Designing a nanobody against the flagellar chaperone FliS

FliS is a bacterial chaperone that assists the secretion of flagellin. The site considered here spans a face of its helices and a loop near its N-terminus.

Target sequence: MNSAMEYRRVEINTSDKVRIVSLLYDGAISFMRMALQGIEDGDIVSKGLYIGKATSIVGELSSSLDMETGGEISPNLKRLYDFILDRLFHANMRNDRDAMDVAIKVLDVLRDAWKDIEKNQHCRPAVEGRPLGMGVRV

Starting nanobody: QVQLQESGGGLVQAGGSLRLSCAASGYTFSDYIFGWYRQAPGKEREFVAAINWVGNTNYADSVKGRFTISRDNAKNTVYLQMNSLKPEDTAVYYCAAYRSILLSSAYWGQGTQVTVSS

This is the structural model for those sequences.
């Protein structure tokens, strides 16, 4: 390993992680909308590309859940992410606009909840090791 | 791995403008979310701005309306346009890169000094 590069890896604090997660939600919703446009236009290549990108983001969010320290929030959030992934799969396989619309609506609700957590972090001191809202480990 | 090099820092009078650049090399630039952080002497590093793959942005309240983050995937470069600079903006500014998979840590540059004189 290059030691100079290893010294440049620095853990980000809890409030900054919340802001990055918020950008993940924004990106996933944007990709889902681009895929929906692909379905509407009959553009199979564009649809597949953007559903793939959205699926990757939601999968990363799901895999980052701390099931041991997240209490009841982590299992519930895992179920919501699994639901979104299922809707994305059906939207891709069947060009199902309704499945995509539902996936977008559910993720949009989660994004709003996450933005509320972000605002609360502004009003409280950041504490390293504190679980993020919605069961995401910090 | 990604390597980041900031440039464009310097001395500027209050009310002035400055544009920071962050050149990225090593990995596919388009796979990363990028951010700018700053650290003043004796203070903790603080978030300034971040930008995702599709151009969505997030700003610290202290810089909203004055700073603009942008990215140019063709040039593998992230920018921070800083307008209406204040003495409290004086800090070392760091570029950071986040993989979509790795949310727990970031790669950082060496930093560039910005000094705003009154």
């Amino acid at each position: 390993m290059n030691s100079a590069m290893e010294y440049r890896r620095v853990e980000i604090n809890t409030s900054d992680k919340v802001r990055i997660v918020s950008l993940l939600y924004d990106g996933a919703i944007s990709f889902m909308r681009m895929a929906l446009q692909g379905i509407e236009d009959g553009d199979i290549v564009s649809k597949g590309l953007y559903i793939g990108k959205a699926t990757s983001i939601v999968g990363e969010l799901s895999s980052s859940l701390d099931m041991e320290t997240g209490g009841e929030i982590s299992p519930n959030l895992k179920r919501l992410y699994d639901f979104i992934l299922d809707r994305l799969f059906h939207a891709n396989m069947r060009n199902d606009r309704d499945a995509m619309d539902v996936a977008i609506k559910v993720l949009d609700v989660l994004r709003d909840a996450w933005k509320d957590i972000e605002k609360n972090q502004h009003c409280r001191p950041a504490v390293e090791g504190r679980p993020l809202g919605m069961g995401v480990r910090v | 791995q990604v390597q980041l090099q900031e440039s464009g820092g310097g001395l500027v009078q209050a009310g002035g403008s400055l544009r920071l650049s962050c050149a990225a090399s090593g990995y596919t630039f388009s796979d990363y979310i990028f951010g700018w952080y700053r650290q003043a002497p004796g203070k903790e590093r603080e978030f300034v701005a971040a930008i995702n793959w599709v151009g969505n942005t997030n700003y610290a309240d202290s810089v909203k309306g004055r700073f603009t983050i942008s990215r140019d995937n063709a040039k593998n470069t992230v920018y921070l346009q800083m307008n209406s600079l204040k003495p409290e903006d004086t800090a070392v500014y760091y570029c950071a890169a986040y993989r979509s998979i790795l949310l727990s840590s970031a790669y950082w540059g060496q930093g560039t000094q910005v000094t705003v004189s009154s």

All structures and changes in binding described here come from computation, not experiment. Numbering runs sequentially along each chain and follows no antibody scheme. Mutations always belong to the binder and are made on the current lead, initially the starting nanobody.

1. Q: This design combines N52H and Y59Q in CDR2 with I101V in CDR3. N52 hydrogen-bonds to the backbone of target L23, while the backbones of Y59 and I101 bond to target R19 and E60, respectively. What do the mutations do to affinity? A: They are predicted to reduce it. The binder shifts and all three bonds disappear, probably costing more than V101 recovers against target I20, V21 and L24.

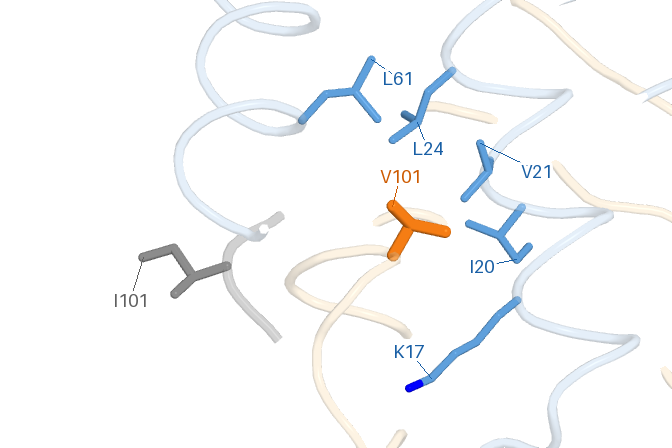
I101V near target I20, V21 and L24, with the old binder overlaid on the new pose (old side chain gray, new orange, target residues blue). These views use one predicted model apiece and draw its polar contacts as dashes; the text counts only contacts that most of the models share.

2. Q: I33 in CDR1 rests against target I20 and L23, N58 in CDR2 hydrogen-bonds to target R19 and E118, and S100 in CDR3 grazes target E60. Do I33W, N58M and S100R make the binder less effective? A: Yes, far less, by prediction. No reliable pose emerges, so added bulk and the loss of the N58 amide are only possible causes.

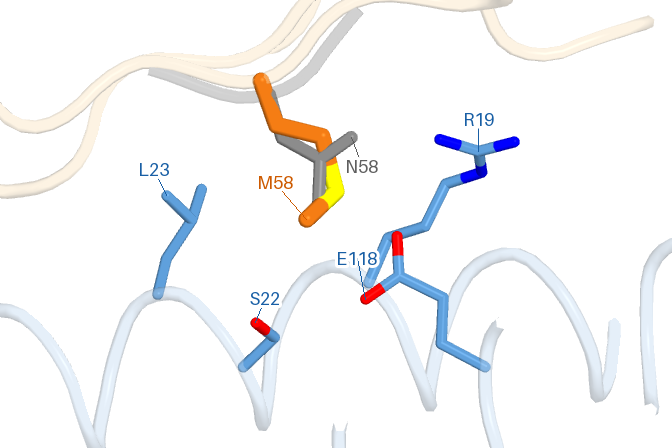
N58M overlaid on the earlier pose, near target R19, L23 and E118.

3. Q: W53 in CDR2 contacts target L24, G27, F31 and I57, and L102 in CDR3 brushes target E60. How does a design with W53L and L102N compare with the current lead? A: Its predicted affinity falls short. L53 reaches only target F31, and N102 makes no lasting contact. Leucine probably covers too little of this hydrophobic patch.

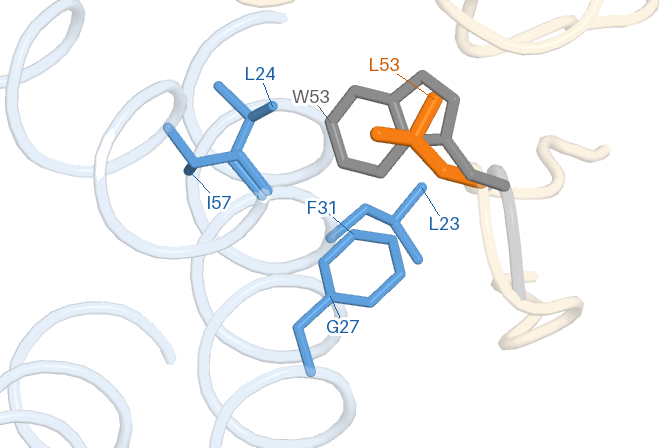
W53L beside target L24, G27, F31 and I57.

4. Q: T57 in CDR2 lightly touches target L23. In CDR3, L103 skims the target helices around V21, and S105 skims target R9 and V10. What is the effect of T57A, L103I and S105Y? A: Computed affinity is about the same, so the lead stays. I103 settles against target K17 and Y105 against target R9, contacts that apparently add little.

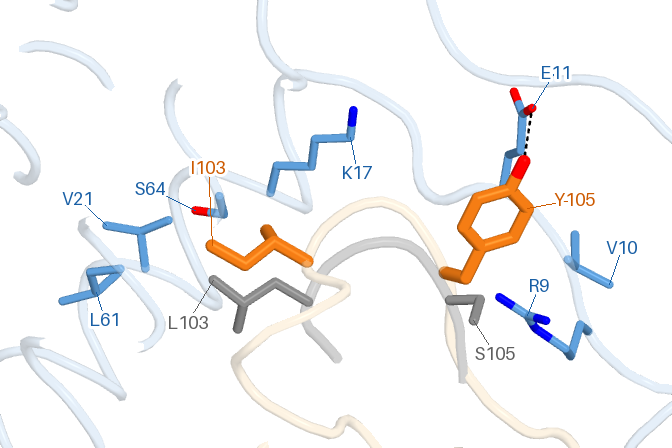
L103I and S105Y near target R9, V10, K17 and V21.

5. Q: N52, N58 and Y59 supply hydrogen bonds to target L23, R19 and E118, while S104 in CDR3 grazes target I12. Are N52S, N58H, Y59R and S104T an improvement? A: No, a large regression in predicted binding. The binder cannot be placed with confidence. Disrupted CDR2 hydrogen bonding is plausible, but no single mutation can be blamed.

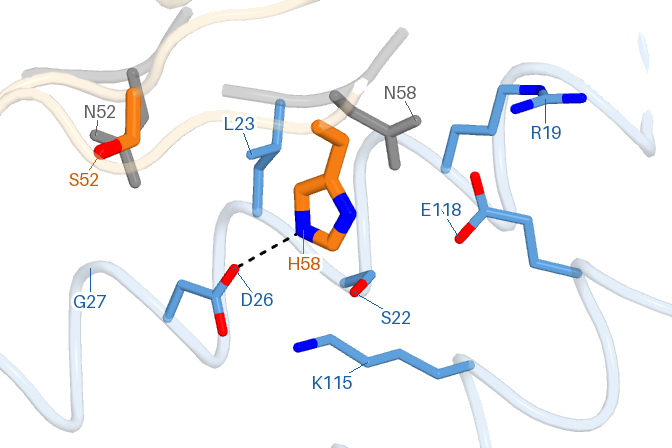
N58H and N52S near target R19, L23, D26 and E118.

6. Q: In CDR3, Y98 contacts target I12 and I20, S104 brushes target I12, A106 pairs backbones with target V10, and Y107 lies against target R9. Are Y98L, S104K, A106E and Y107E expected to increase affinity? A: No, little change is expected. L98 keeps target I20, both glutamates merely graze target R8, and binder D61 gains target H122. The contacts do not clearly explain why loosening the hold on the loop costs so little.

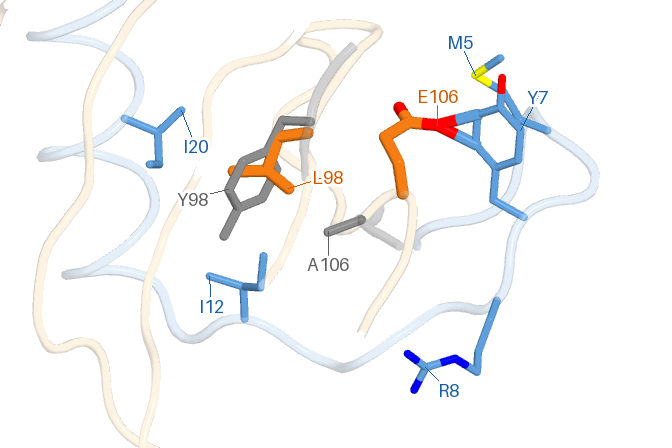
A106E and Y98L near target R8, I12 and I20, with the old binder overlaid on the new pose.

7. Q: In CDR2, V54 sits against target S30, F31 and M34, and N56 against target D26. S100 just reaches target E60. What do V54W, N56Y and S100N do to affinity? A: They sharply reduce predicted affinity. There is no dependable pose to inspect, though two large aromatic rings may crowd the helix.

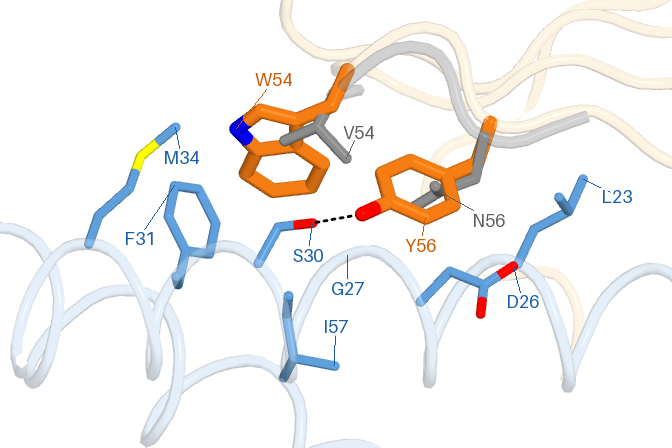
V54W and N56Y near target D26, S30, F31 and M34.

8. Q: V54 contacts target S30, F31 and M34, whereas L103 and S105 touch the target only lightly. Do V54N, L103I and S105Y make the binder less effective? A: Yes, modelled binding weakens. N54 hydrogen-bonds to target S30 but gives up F31 and M34. Since design 4 tolerates the other two mutations, losing valine's nonpolar contacts is the likely cause.

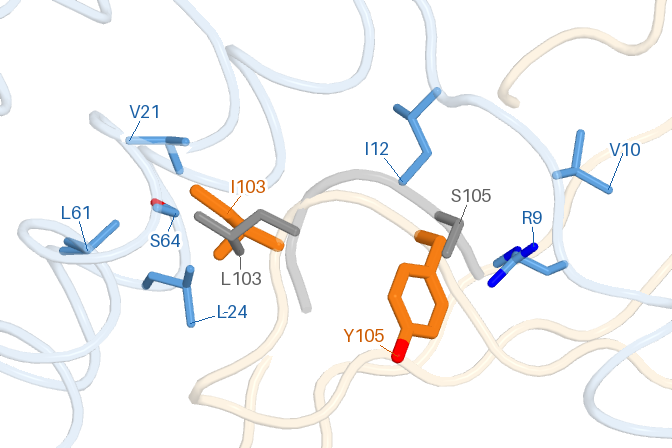
L103I and S105Y near target R9, L24 and L61.

9. Q: V54 meets the target patch around F31, N58 bonds to target R19 and E118, the I101 backbone bonds to target E60, and S105 skims the target loop. How does a design with V54Y, N58W, I101K and S105Y compare with the current lead? A: It falls short in predicted affinity. W58 spreads over target R19, S22, K115 and E118, but Y54 misses target F31 and the hydrogen bonds from positions 58 and 101 vanish. These losses may outweigh the added surface.

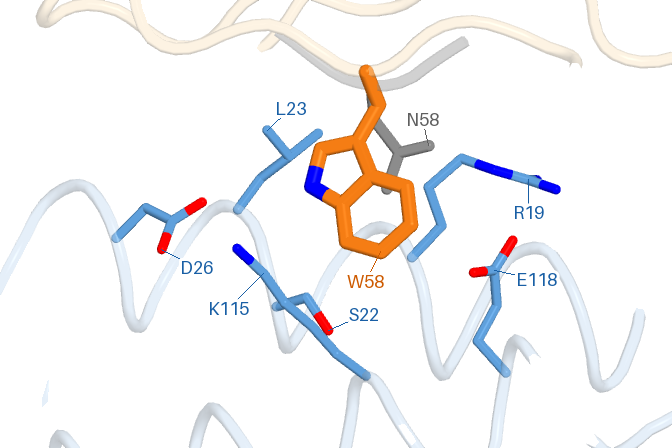
N58W beside target R19, S22, K115 and E118.

10. Q: The same four binder residues, facing target F31, R19, E60 and R9 respectively, now receive V54D, N58A, I101V and S105L. Is this an improvement? A: No, computed binding is far worse, and no trustworthy pose results. A charge beside the hydrophobic patch and removal of the N58 amide could both contribute.

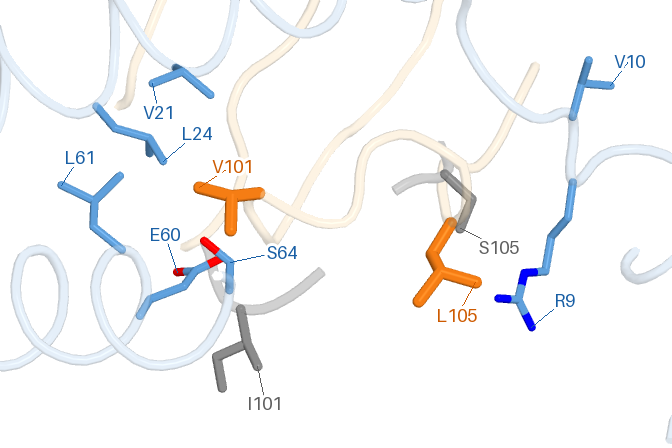
I101V and S105L overlaid on the earlier pose, near target R9, V10, L24 and E60.

11. Q: I33 contacts target I20 and L23, T57 grazes target L23, and R99 in CDR3 grazes target E60. Are I33L, T57S and R99Q expected to increase affinity? A: No, essentially no change is expected. L33 moves to target L24, perhaps swapping one hydrophobic contact for another. Binder N58 loses its bond to target R19, suggesting that this bond alone is not decisive.

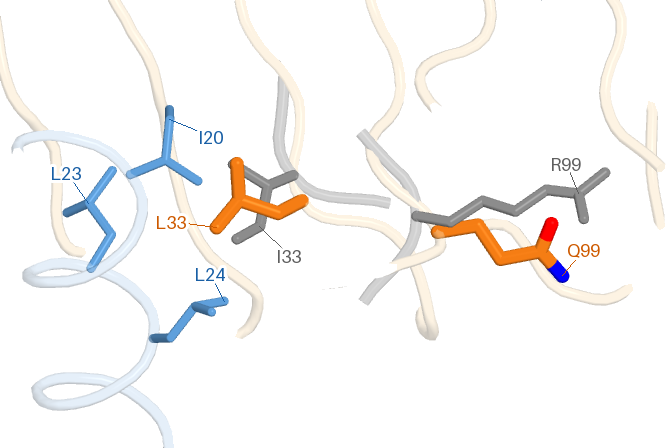
I33L and R99Q with target I20, L23 and L24.

12. Q: I33 lies on target I20 and L23, V54 lies on target S30, F31 and M34, and L102 brushes target E60. What do I33L, V54L and L102V do to affinity? A: They lower the predicted affinity. L33 keeps its partners, L54 trades target S30 for G27, and V102 meets target S64. The contacts offer no clear explanation, though leucine may fit position 54 less snugly than valine.

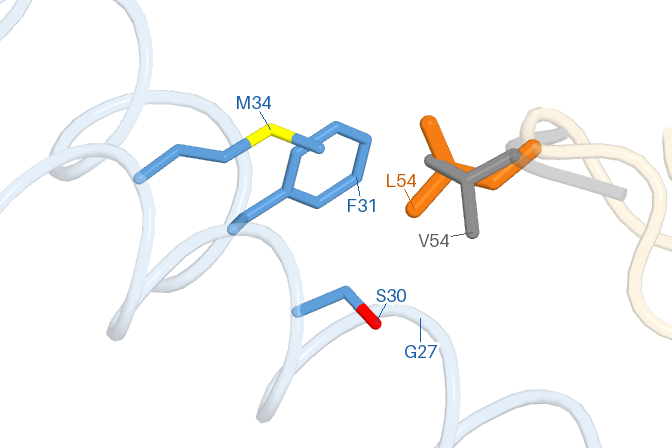
V54L beside target G27, S30, F31 and M34.

13. Q: I33 contacts target I20 and L23, while L103 skims the target helices and S105 the target loop. Do I33R, L103I and S105T make the binder less effective? A: Yes, predicted binding is far weaker. R33 lies against target L24, I103 meets target I20 and V21, and T105 has no stable partner. Because design 4 tolerates L103I, the chief suspect is arginine's charge among nonpolar side chains.

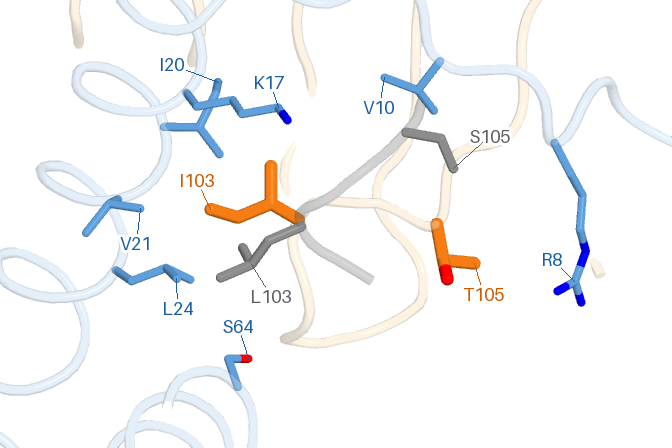
L103I and S105T near target V10, I20 and V21.

14. Q: S100 only grazes target E60, while I101 rests against it and bonds to it through the backbone. How does a design with S100V and I101E compare with the current lead? A: It is predicted to bind better and becomes the lead, carrying both mutations forward. V100 contacts target L24, I57 and E60, E101 stays against target E60, and binder S104 pairs backbones with target I12. Valine plausibly fills hydrophobic space that serine leaves open, although neither mutation is tested alone.

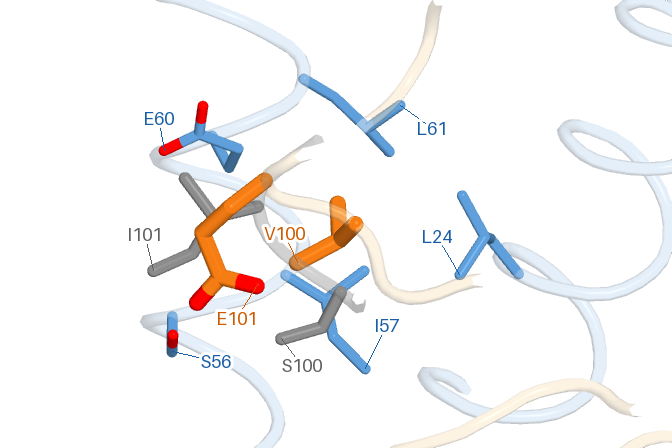
I101E and S100V near target L24, I57 and E60.

15. Q: A50 in CDR2 brushes target L23, N52 both touches and hydrogen-bonds to it, and Y98 contacts target I12 and I20. What is the effect of A50M, N52F and Y98D? A: Modelled affinity drops steeply, and the lead is unchanged. With no credible pose, crowding at target L23 and a charge beside the target's isoleucines remain conjectures.

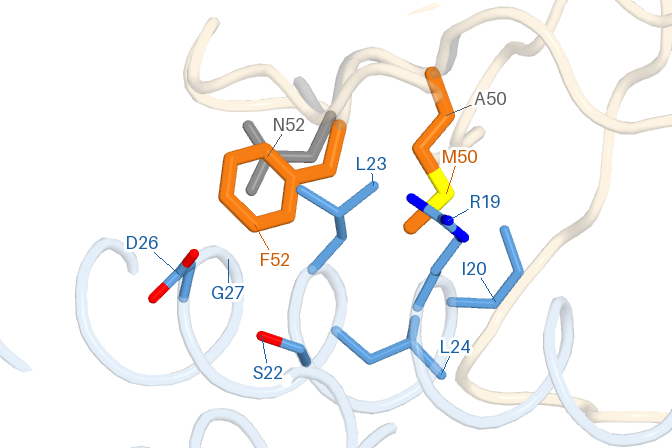
N52F and A50M overlaid on the earlier pose, near target I20, L23 and D26.

16. Q: Y98 contacts target I12 and I20, L102 now grazes target R9, and L103 skims target K17, L24, L61 and S64. Are Y98F, L102G and L103I an improvement? A: Yes, predicted binding improves, and all three join the lead. F98 keeps both partners without the hydroxyl, I103 presses against target I20, V21 and L24, and G102 brushes target E60. Phenylalanine may suit the nonpolar surface, and glycine may let CDR3 settle more easily.

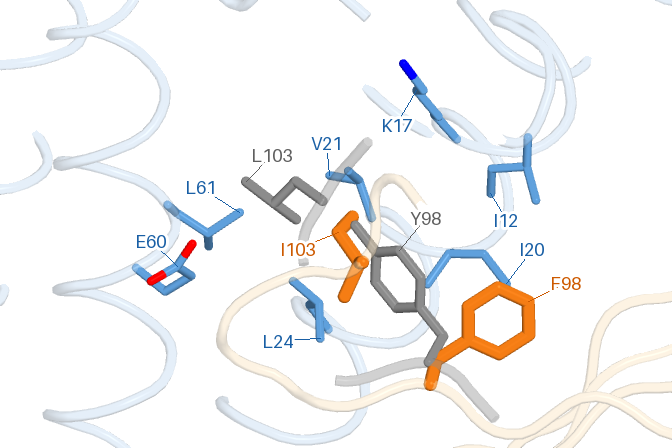
L103I and Y98F near target I12, I20, V21 and L24.

17. Q: W53 contacts target L24, G27, F31 and I57. Binder Y32 and F34 in CDR1 have no stable target contact, nor does R99 now. Are Y32M, F34M, W53M and R99P expected to increase affinity? A: Yes, an increase is expected, and all four are kept. M53 retains target F31 and I57, P99 meets target R9, and binder D31 gains a salt bridge to target K53. Flexible methionine reaches target I57, which leucine misses in design 3. Proline and the CDR1 methionines may help by reshaping the loops, but the credit cannot be divided.

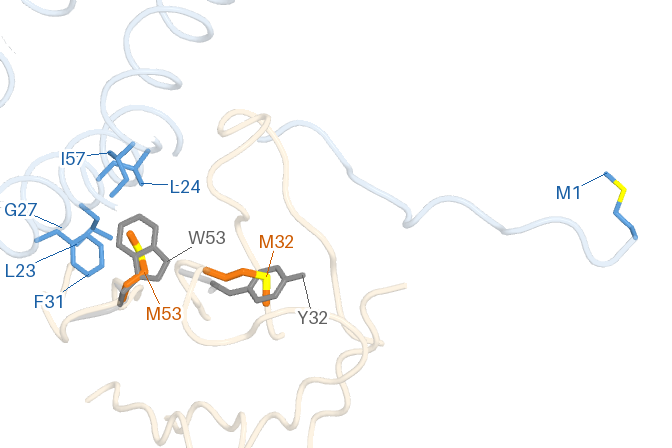
W53M and Y32M with target L24, G27, F31 and I57.

Design 17 is the best overall, with a confidently modelled interface and far better predicted binding than the start. It carries Y32M, F34M, W53M, Y98F, R99P, S100V, I101E, L102G and L103I.

Final sequence: QVQLQESGGGLVQAGGSLRLSCAASGYTFSDMIMGWYRQAPGKEREFVAAINMVGNTNYADSVKGRFTISRDNAKNTVYLQMNSLKPEDTAVYYCAAFPVEGISSAYWGQGTQVTVSS

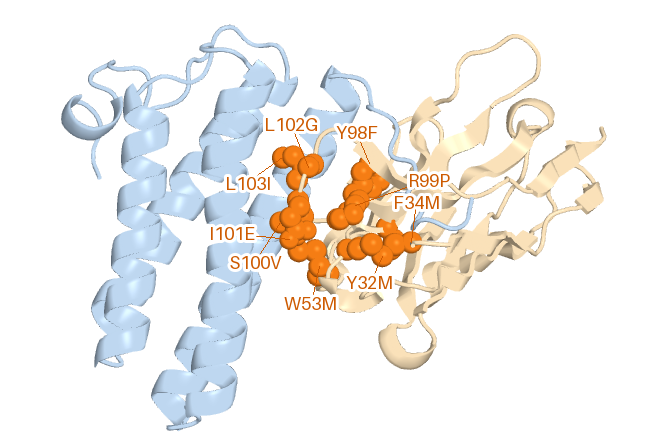
The final complex, with the target pale blue, the binder pale orange and the side chains that differ from the start as orange spheres.

The predictions favor closely fitted nonpolar side chains against the FliS helices. Binder position 33 suits isoleucine or leucine near target I20, L23 and L24. Position 53 suits methionine or tryptophan, which reach both target F31 and I57. Valine is favored at 54, against target S30, F31 and M34, and at 100, against target I57 and E60. Position 98 suits a hydrophobic residue such as phenylalanine beside target I12 and I20.

Polar contacts surround this core. Binder N52 bonds to the backbone of target L23, binder N58 and the Y59 backbone bond to target R19, and binder D31 pairs with target K53. The CDR3 backbone at 104 and 106 pairs with target I12 and V10, in a stretch that accepts varied side chains.

The predictions argue against replacing binder N52, V54 or N58, since every design that does so fares worse. They also disfavor arginine or tryptophan at 33, aspartate at 98, and arginine or asparagine at 100. Because the mutations come in groups, each of these preferences is an inference.